Client: The target is a B30.2/SPRY domain-containing protein from Eupercaria.

Target sequence: CELTLDTNTLNRKLQLSDGARTVRFVETEQPYPDHPDRFQWWPQVLCSNGLTGRSYWEVACEGRAFVAVSYPSIRRAGEDGHCEFGENDHSWRLNCYGGRYSVCHNSTTTSIRVAVYVDWPAGLLSFYIVGADSLIHLKTFNTTFSEPLHPGFGFWFWPGSSVSLFPAG

Starting minibinder: MSLEGKVAELTEELVRLLKATGRVSFTDAEIDNEAQKLNYGFYRFAKENGVSVPEFQAAFEEIVRRGIAAMKEYERENQ

The two are predicted to dock like this:
């Protein structure tokens, strides 16, 4: 599954780099135009991919971030949990704080690679850590999905945190 | 309010939130995850008070460290 960020949803404290494959939480608001789909308060973004089949993707997280899936009907304006991934019945998330697990002491070892698998017809959503030779299963949600699932990413207001997308395969 | 005062305040809030779950035993990761709910308010405090990014990050980690210590003591008291 190859993900494309929906730049109309980007919160203004999220900066793109590396050909729009890296999203980073920054302190300086970016000059994105107004858009009704933009997260107004929460530093979050959605992908434009509406997933309704079996999908798998991996991302690398640095700092304090979260990896999510969400219905596109999630609210965009507001400071409450209705807009925050994982705090409402429209979204699910994995909290990432790779720096805590990447204690190998070099300043470049704070990243963590996570994987997500969706089987929409079966109602399954799974999160993993990508290890050297295997996936480490963290959690499977089993539910009935009522809308397409869009990958999303968010941040814990931790400057310098980033999520980087990988090409499929 | 001083940075240390805010750290103490948020440490107390973290412990209160954890105890409110009804559980007495937590992993370090679970405590850190709960502390992340406090990050927005702390980030805003840091910006309003000129706290540098390294100071903010170190202070947040101290909140987590204190929370871990407090909850290990709480677990021991409830055995």
């Amino acid at each position: 599954c190859e993900l494309t960020l929906d730049t109309n949803t980007l919160n203004r404290k999220l900066q793109l780099s590396d050909g729009a494959r890296t999203v980073r939480f920054v302190e300086t608001e970016q000059p994105y135009p107004d858009h009704p789909d933009r997260f107004q308060w929460w530093p979050q973004v959605l992908c434009s991919n509406g997933l309704t089949g079996r999908s798998y993707w991996e991302v690398a997280c640095e700092g304090r971030a979260f990896v999510a899936v969400s219905y596109p009907s999630i609210r965009r304006a507001g400071e409450d949990g209705h807009c925050e991934f994982g705090e409402n019945d429209h979204s699910w998330r994995l909290n990432c704080y790779g720096g805590r697990y990447s204690v190998c002491h070099n300043s470049t070892t704070t990243s963590i690679r996570v994987a997500v698998y969706v089987d929409w017809p079966a109602g399954l959503l799974s999160f993993y850590i990508v290890g050297a030779d295997s996936l480490i299963h963290l959690k499977t949600f089993n539910t009935t999905f009522s809308e397409p699932l869009h990958p999303g990413f968010g941040f814990w207001f931790w400057p310098g945190s980033s999520v980087s997308l990988f090409p499929a395969g | 309010m001083s940075l240390e005062g805010k750290v103490a305040e948020l440490t107390e809030e973290l412990v209160r939130l954890l105890k409110a779950t009804g559980r007495v035993s937590f992993t370090d990761a679970e405590i850190d995850n709960e502390a992340q709910k406090l990050n927005y308010g702390f980030y805003r405090f840091a910006k309003e008070n000129g706290v540098s990014v390294p100071e903010f990050q170190a202070a947040f980690e101290e909140i987590v460290r204190r929370g871990i210590a407090a909850m290990k003591e709480y677990e021991r008291e409830n055995q």

Consultant: Every structure and binding outcome here comes from prediction, and none from measurement.

Client: Does Y43F in the binder favour binding or disfavour it?

Consultant: Neither, the prediction suggests. On binder helix 2, Y43 rests against the target's F25, F157 and P159. Phenylalanine keeps those contacts and also touches the target's E27, so the hydroxyl seems dispensable on this largely nonpolar patch. We keep the starting sequence as the working design.

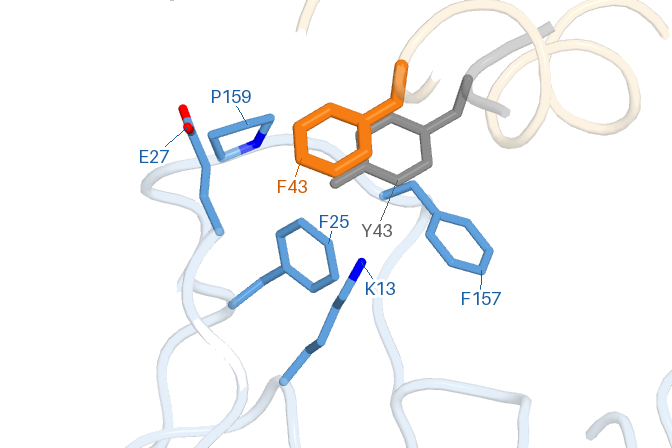
Y43F beside the target's F25, E27, F157 and P159, with the old side chain gray, the new one orange and target residues blue. Here and below, any dashes link polar atoms that lie close in one sampled model; the discussion ignores those that don't recur across predictions.

Client: What does Q36M/K72R do to the strength of the complex?

Consultant: Nothing notable in the model, so neither mutation is kept. Q36, on helix 2, packs against the target's W156 and hydrogen-bonds to it. Methionine gives up that bond but lies against both W156 and the target's R64, perhaps an even trade. Position 72, on helix 3, makes no lasting target contact with either side chain.

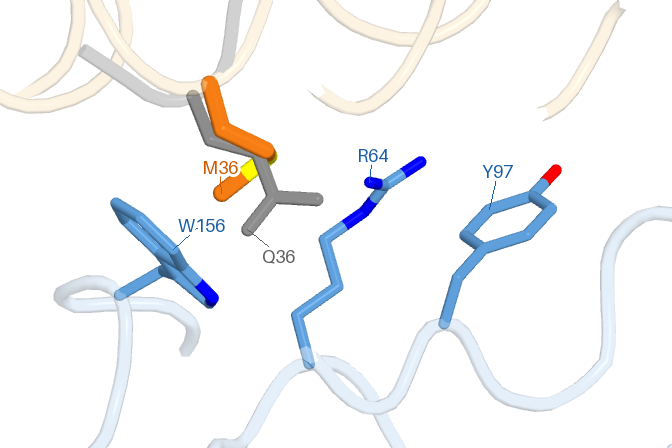
Q36M with the target's R64, Y97 and W156.

Client: Up, down or flat: binding after V53T?

Consultant: Flat, as computed, and V53 stays. This helix 3 valine sits against the target's P159. Threonine, similar in shape, does too, and its hydroxyl bonds to the target's E27. Elsewhere, binder R44 gains a salt bridge to target E79, while binder Y43 loses touch with P159. The gains and losses may cancel.

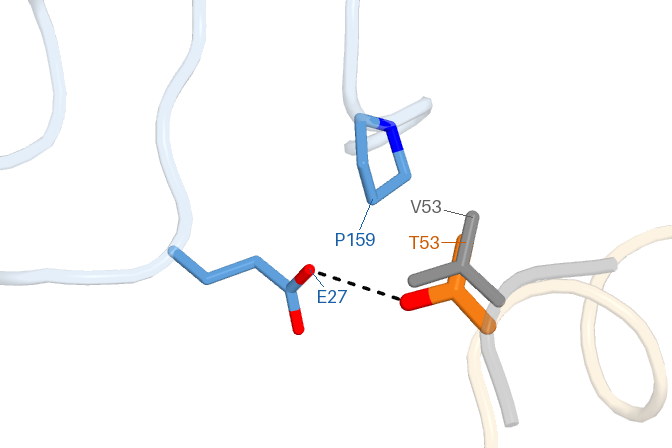
V53T next to the target's E27 and P159.

Client: Is R76K an upgrade?

Consultant: No, more of a predicted sidegrade, and it is not adopted. The mutation preserves a positive charge on helix 3, at a position where neither residue steadily touches the target.

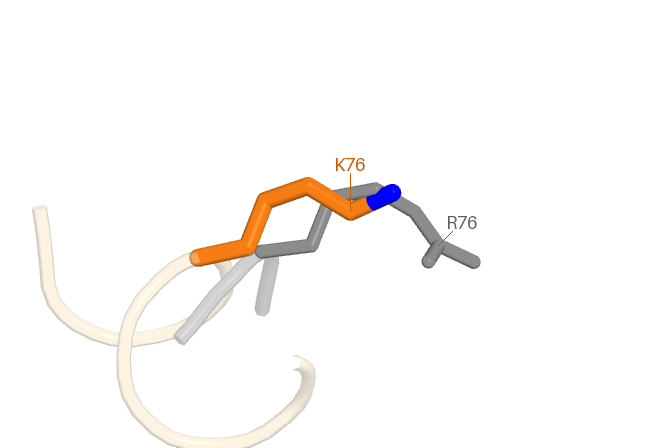
R76K, with no target residue near enough to draw.

Client: Would the E61Y mutant bind weaker than the working design, or stronger?

Consultant: Stronger, the model says. E61, on helix 3, forms salt bridges with the target's R64 and R100, and tyrosine exchanges them for packing against the target's W158. Binder Q36 also gains a hydrogen bond to target R64, binder K37 meets target W156, and binder Y40 bonds to target E79, although binder Q57 loses its bond to the backbone of target P159. Exposed salt bridges compete with water, so covering a tryptophan may be worth more. E61Y enters the working design.

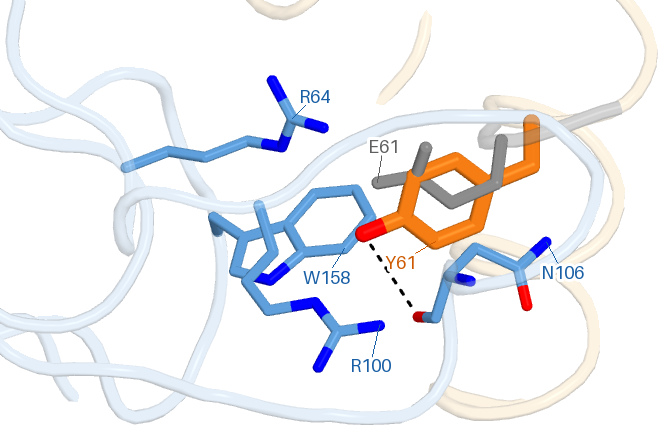
E61Y among the target's R64, R100, N106 and W158.

Client: Could you give me your best estimate of whether Y40P/Y43W strengthens, weakens or preserves binding?

Consultant: Strengthens, by this computed estimate, and both mutations are carried forward. On helix 2, proline retains Y40's packing against the target's W42 and F157 but drops the hydrogen bond to its E79. W43 covers the target's F25, F157 and P159, as tyrosine does, and reaches its E27. The broader ring may fill that patch better, and proline, though usually awkward in a helix, can nestle against aromatic faces. Since they come together, neither can take the credit.

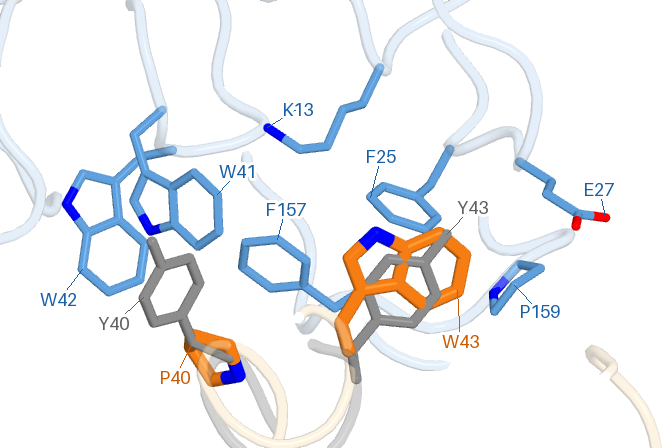
Y40P/Y43W with the target's K13, F25, E27, W41, W42, F157 and P159.

Client: Does K47Y/F60H favour binding or disfavour it?

Consultant: It strongly disfavours predicted binding, and the mutant is dropped. K47, on helix 2, pairs with the target's E27, whereas tyrosine lacks the charge and only grazes the target's K13. F60, on helix 3, lies against the target's R64 and W158, and the smaller, more polar histidine keeps just W158. Either loss could be responsible.

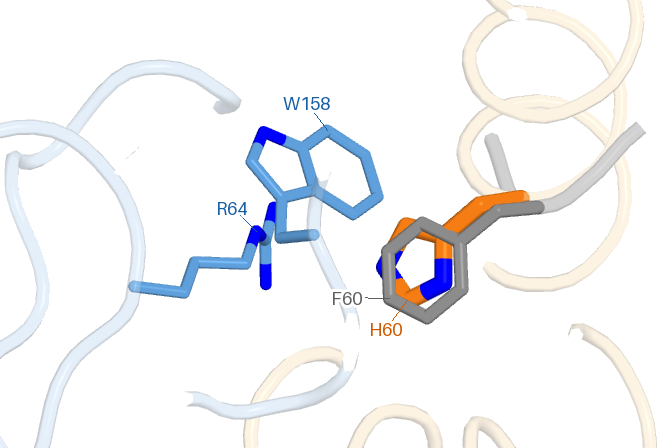
F60H beside the target's R64 and W158.

Client: What does F56I do to the strength of the complex?

Consultant: It weakens the modelled complex greatly, so F56 stays. This helix 3 ring packs against the target's W158. With isoleucine, the binder has no reliable predicted placement, so there are no new contacts to interpret. A shorter, branched side chain may be unable to replace a flat ring here.

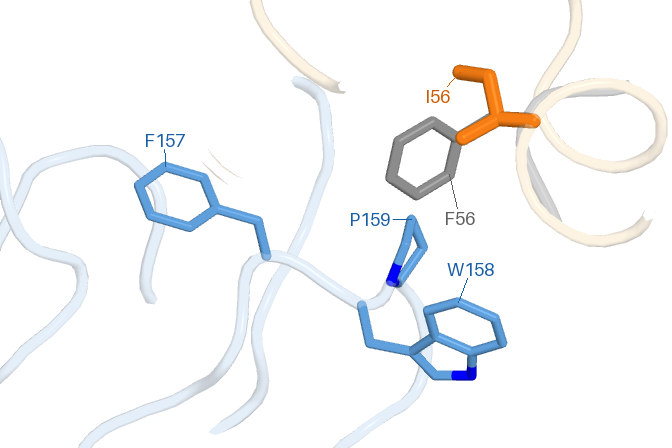
F56I near the target's F157, W158 and P159.

Client: Up, down or flat after R44H/Y61M?

Consultant: Far down, by prediction, and we keep neither. R44, on helix 2, leans on the target's W41 and forms a salt bridge with its E79. Histidine, shorter and mostly neutral, holds on to neither. M61 gives up tyrosine's packing on the target's W158 and merely brushes its R64. Both helices lose contacts, and the blame cannot be divided.

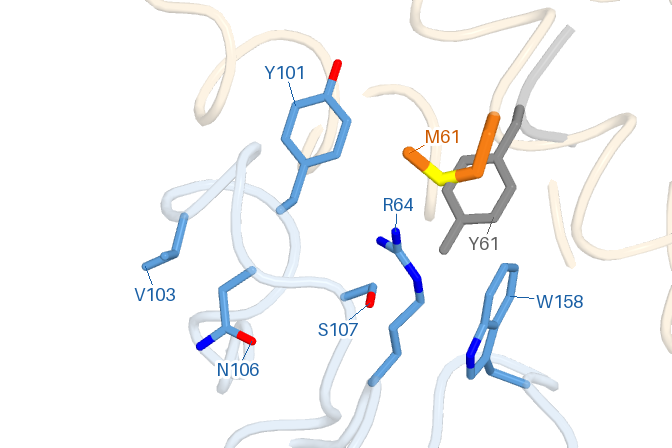
Y61M with the target's R64, Y101, V103, N106, S107 and W158.

Client: Is F56L an upgrade?

Consultant: No, a large predicted downgrade, also discarded. Leucine loses phenylalanine's contact with the target's W158 and finds no steady replacement. Taken with isoleucine, this suggests that being hydrophobic is not enough at position 56, and that the reach and flat face of a ring matter.

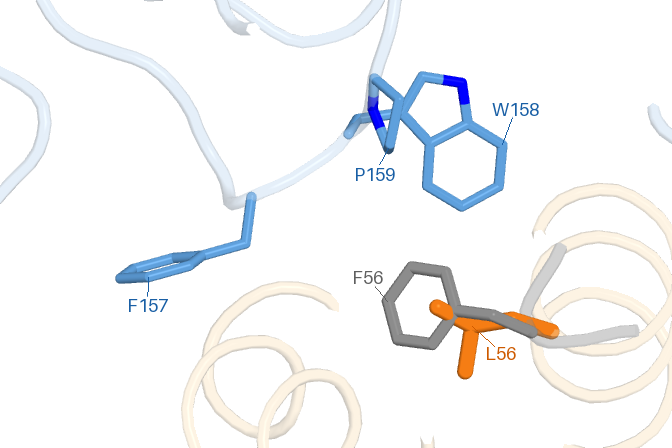
F56L near the target's F157, W158 and P159.

Client: Would the A29E mutant bind weaker than the working design, or stronger?

Consultant: Probably neither, as the predictions are roughly equal. A29, on helix 2, now only skims the target's Y97. Glutamate is long enough to pack against it, but that brings no evident benefit, perhaps because a charged group is costly to shield from water. Alanine stays.

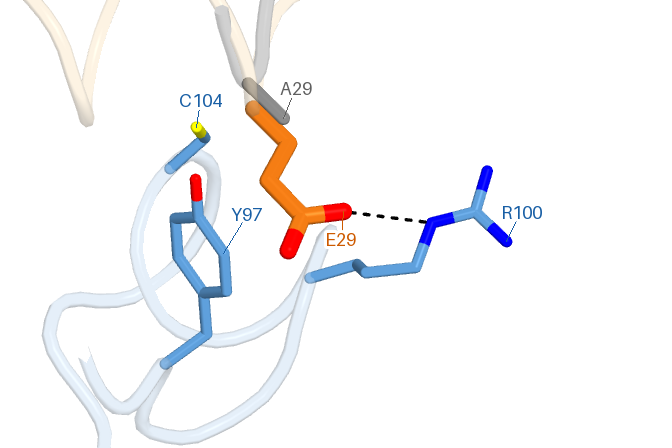
A29E with the target's Y97, R100 and C104.

Client: What is your best estimate for N39K/Y61F: does it strengthen, weaken or preserve binding?

Consultant: It weakens binding sharply, by this computed estimate, and is set aside. In the working design, N39 on helix 2 hydrogen-bonds to the backbone of target W156, and Y61 packs on target W158. The mutant cannot be placed with confidence. Lysine may be too long for that backbone bond, or the tyrosine hydroxyl may matter, but the pair does not tell us which.

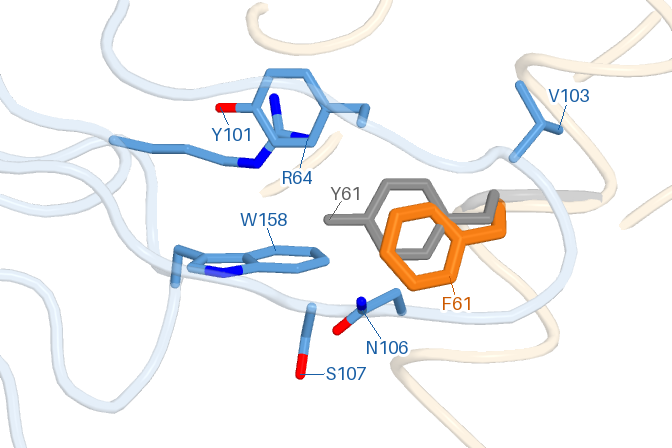
Y61F laid onto the working design's pose, with the target's R64, Y101, V103, N106, S107 and W158.

Client: Does Q36M/P40N favour binding or disfavour it?

Consultant: It disfavours it heavily in the model, so Q36 and P40 remain. M36 loses the hydrogen bond to the target's R64, though it still packs on R64 and W156 and adds the target's Y97. N40 keeps target F157 but loses W42. Nearby, binder K37 leaves W156, binder W43 leaves target F25, and binder N39 moves its backbone bond from W156 to F157. The earlier mutant with Q36M is about neutral, which casts suspicion on P40N, but that design lacks the Q36 bond to R64, so either mutation could contribute.

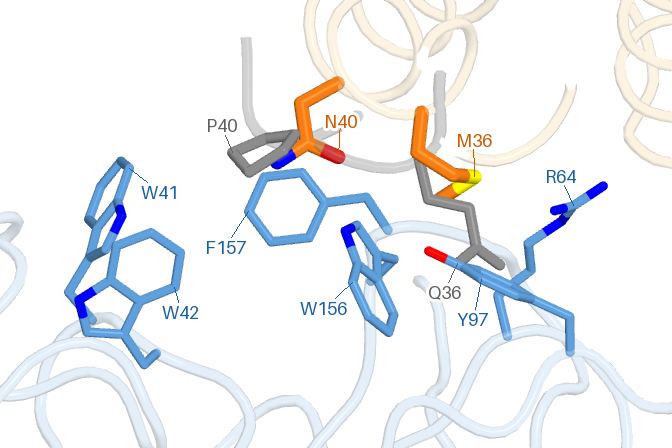
Q36M/P40N with the target's W41, W42, R64, Y97, W156 and F157.

Client: What does F56Y do to the strength of the complex?

Consultant: It strengthens it, according to the prediction, and joins the working design. Tyrosine retains the packing on the target's W158, adds contact with its P159, and hydrogen-bonds to the backbone of its F157. It seems to supply the ring that isoleucine and leucine lack, with a hydroxyl placed to satisfy a polar backbone group amid nonpolar side chains.

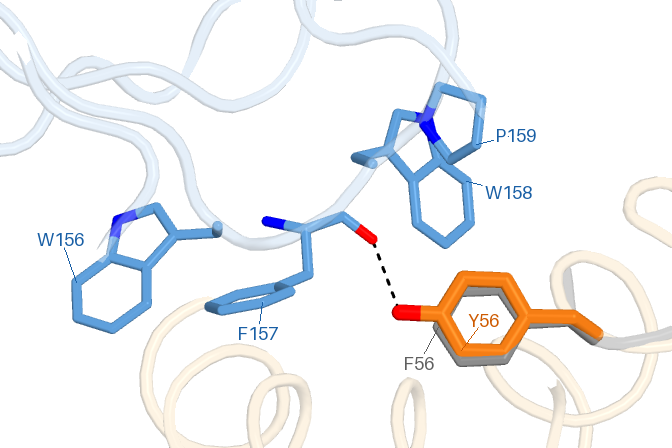
F56Y with the target's W156, F157, W158 and P159.

Client: Up, down or flat: binding after E55D?

Consultant: Flat in the model, and E55 stays. Although it neighbours Y56 on helix 3, neither acidic side chain makes a lasting contact with the target.

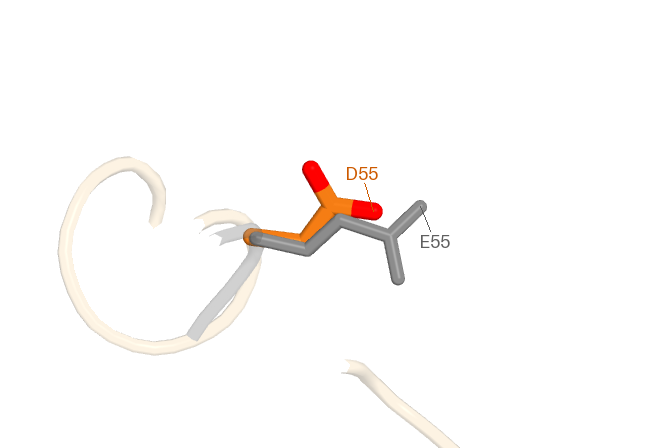
E55D, with no target residue within drawing range.

Client: Is D32Y an upgrade?

Consultant: No, the prediction is a severe downgrade, so D32 stays. This helix 2 aspartate forms a salt bridge with the target's R64, and the tyrosine mutant has no dependable modelled position. Lost charge or added bulk could explain it. With E61 already replaced, R64 may depend on D32 as its acidic partner.

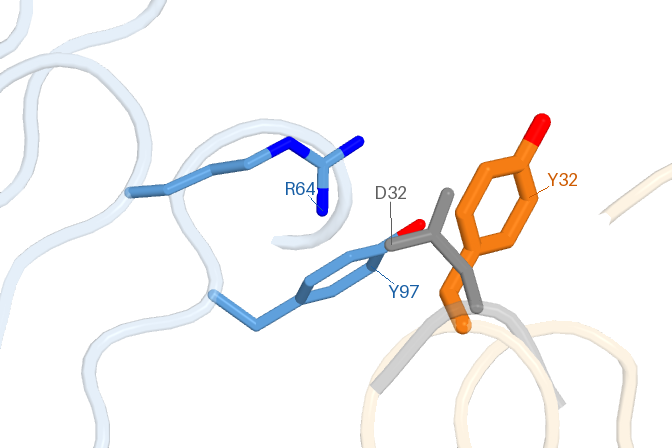
D32Y laid onto the working design's pose, beside the target's R64 and Y97.

Client: Which design comes out best overall?

Consultant: The one carrying Y40P/Y43W/F56Y/E61Y. It is predicted to bind far better than the start, with a confidently modelled interface.

Final sequence: MSLEGKVAELTEELVRLLKATGRVSFTDAEIDNEAQKLNPGFWRFAKENGVSVPEYQAAFYEIVRRGIAAMKEYERENQ

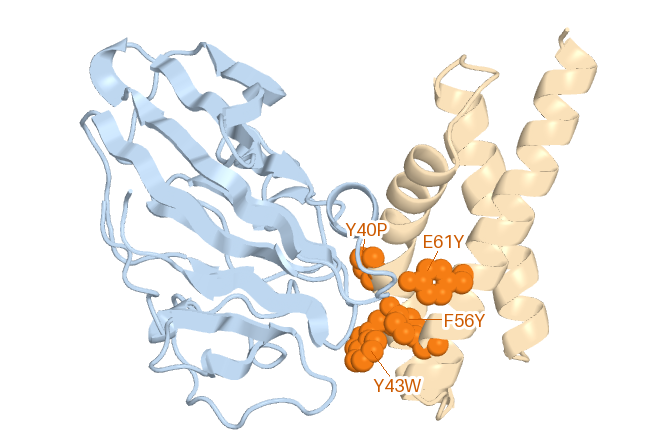
The final complex, with the target pale blue, the binder pale orange and side chains that differ from the start as orange spheres.

Client: What does this target want from a binder?

Consultant: The predictions favour aromatic packing around the target's loop from W156 to P159. On the binder, Y56, F60 and Y61 gather against W158, while W43 covers F157, P159 and F25, and P40 meets W42 and F157. Position 56 gives the clearest lesson: a ring, preferably tyrosine, whose hydroxyl reaches the target's backbone. Binder N39 and Q57 also bond to that loop's backbone.

Around this core, the predictions favour keeping binder D32 and Q36 against target R64, binder R44 against target E79, and binder K47 against target E27. The evidence for 36, 39, 40, 44, 47 and 60, and for tryptophan at 43, comes from paired mutations and is less certain.

Avoid leucine or isoleucine at 56 and tyrosine in place of the acid at 32. Be wary of replacing the rings at 60 and 61 or removing the charges at 44 and 47. The mutations tried at 29, 53, 55, 72 and 76 offer little predicted gain.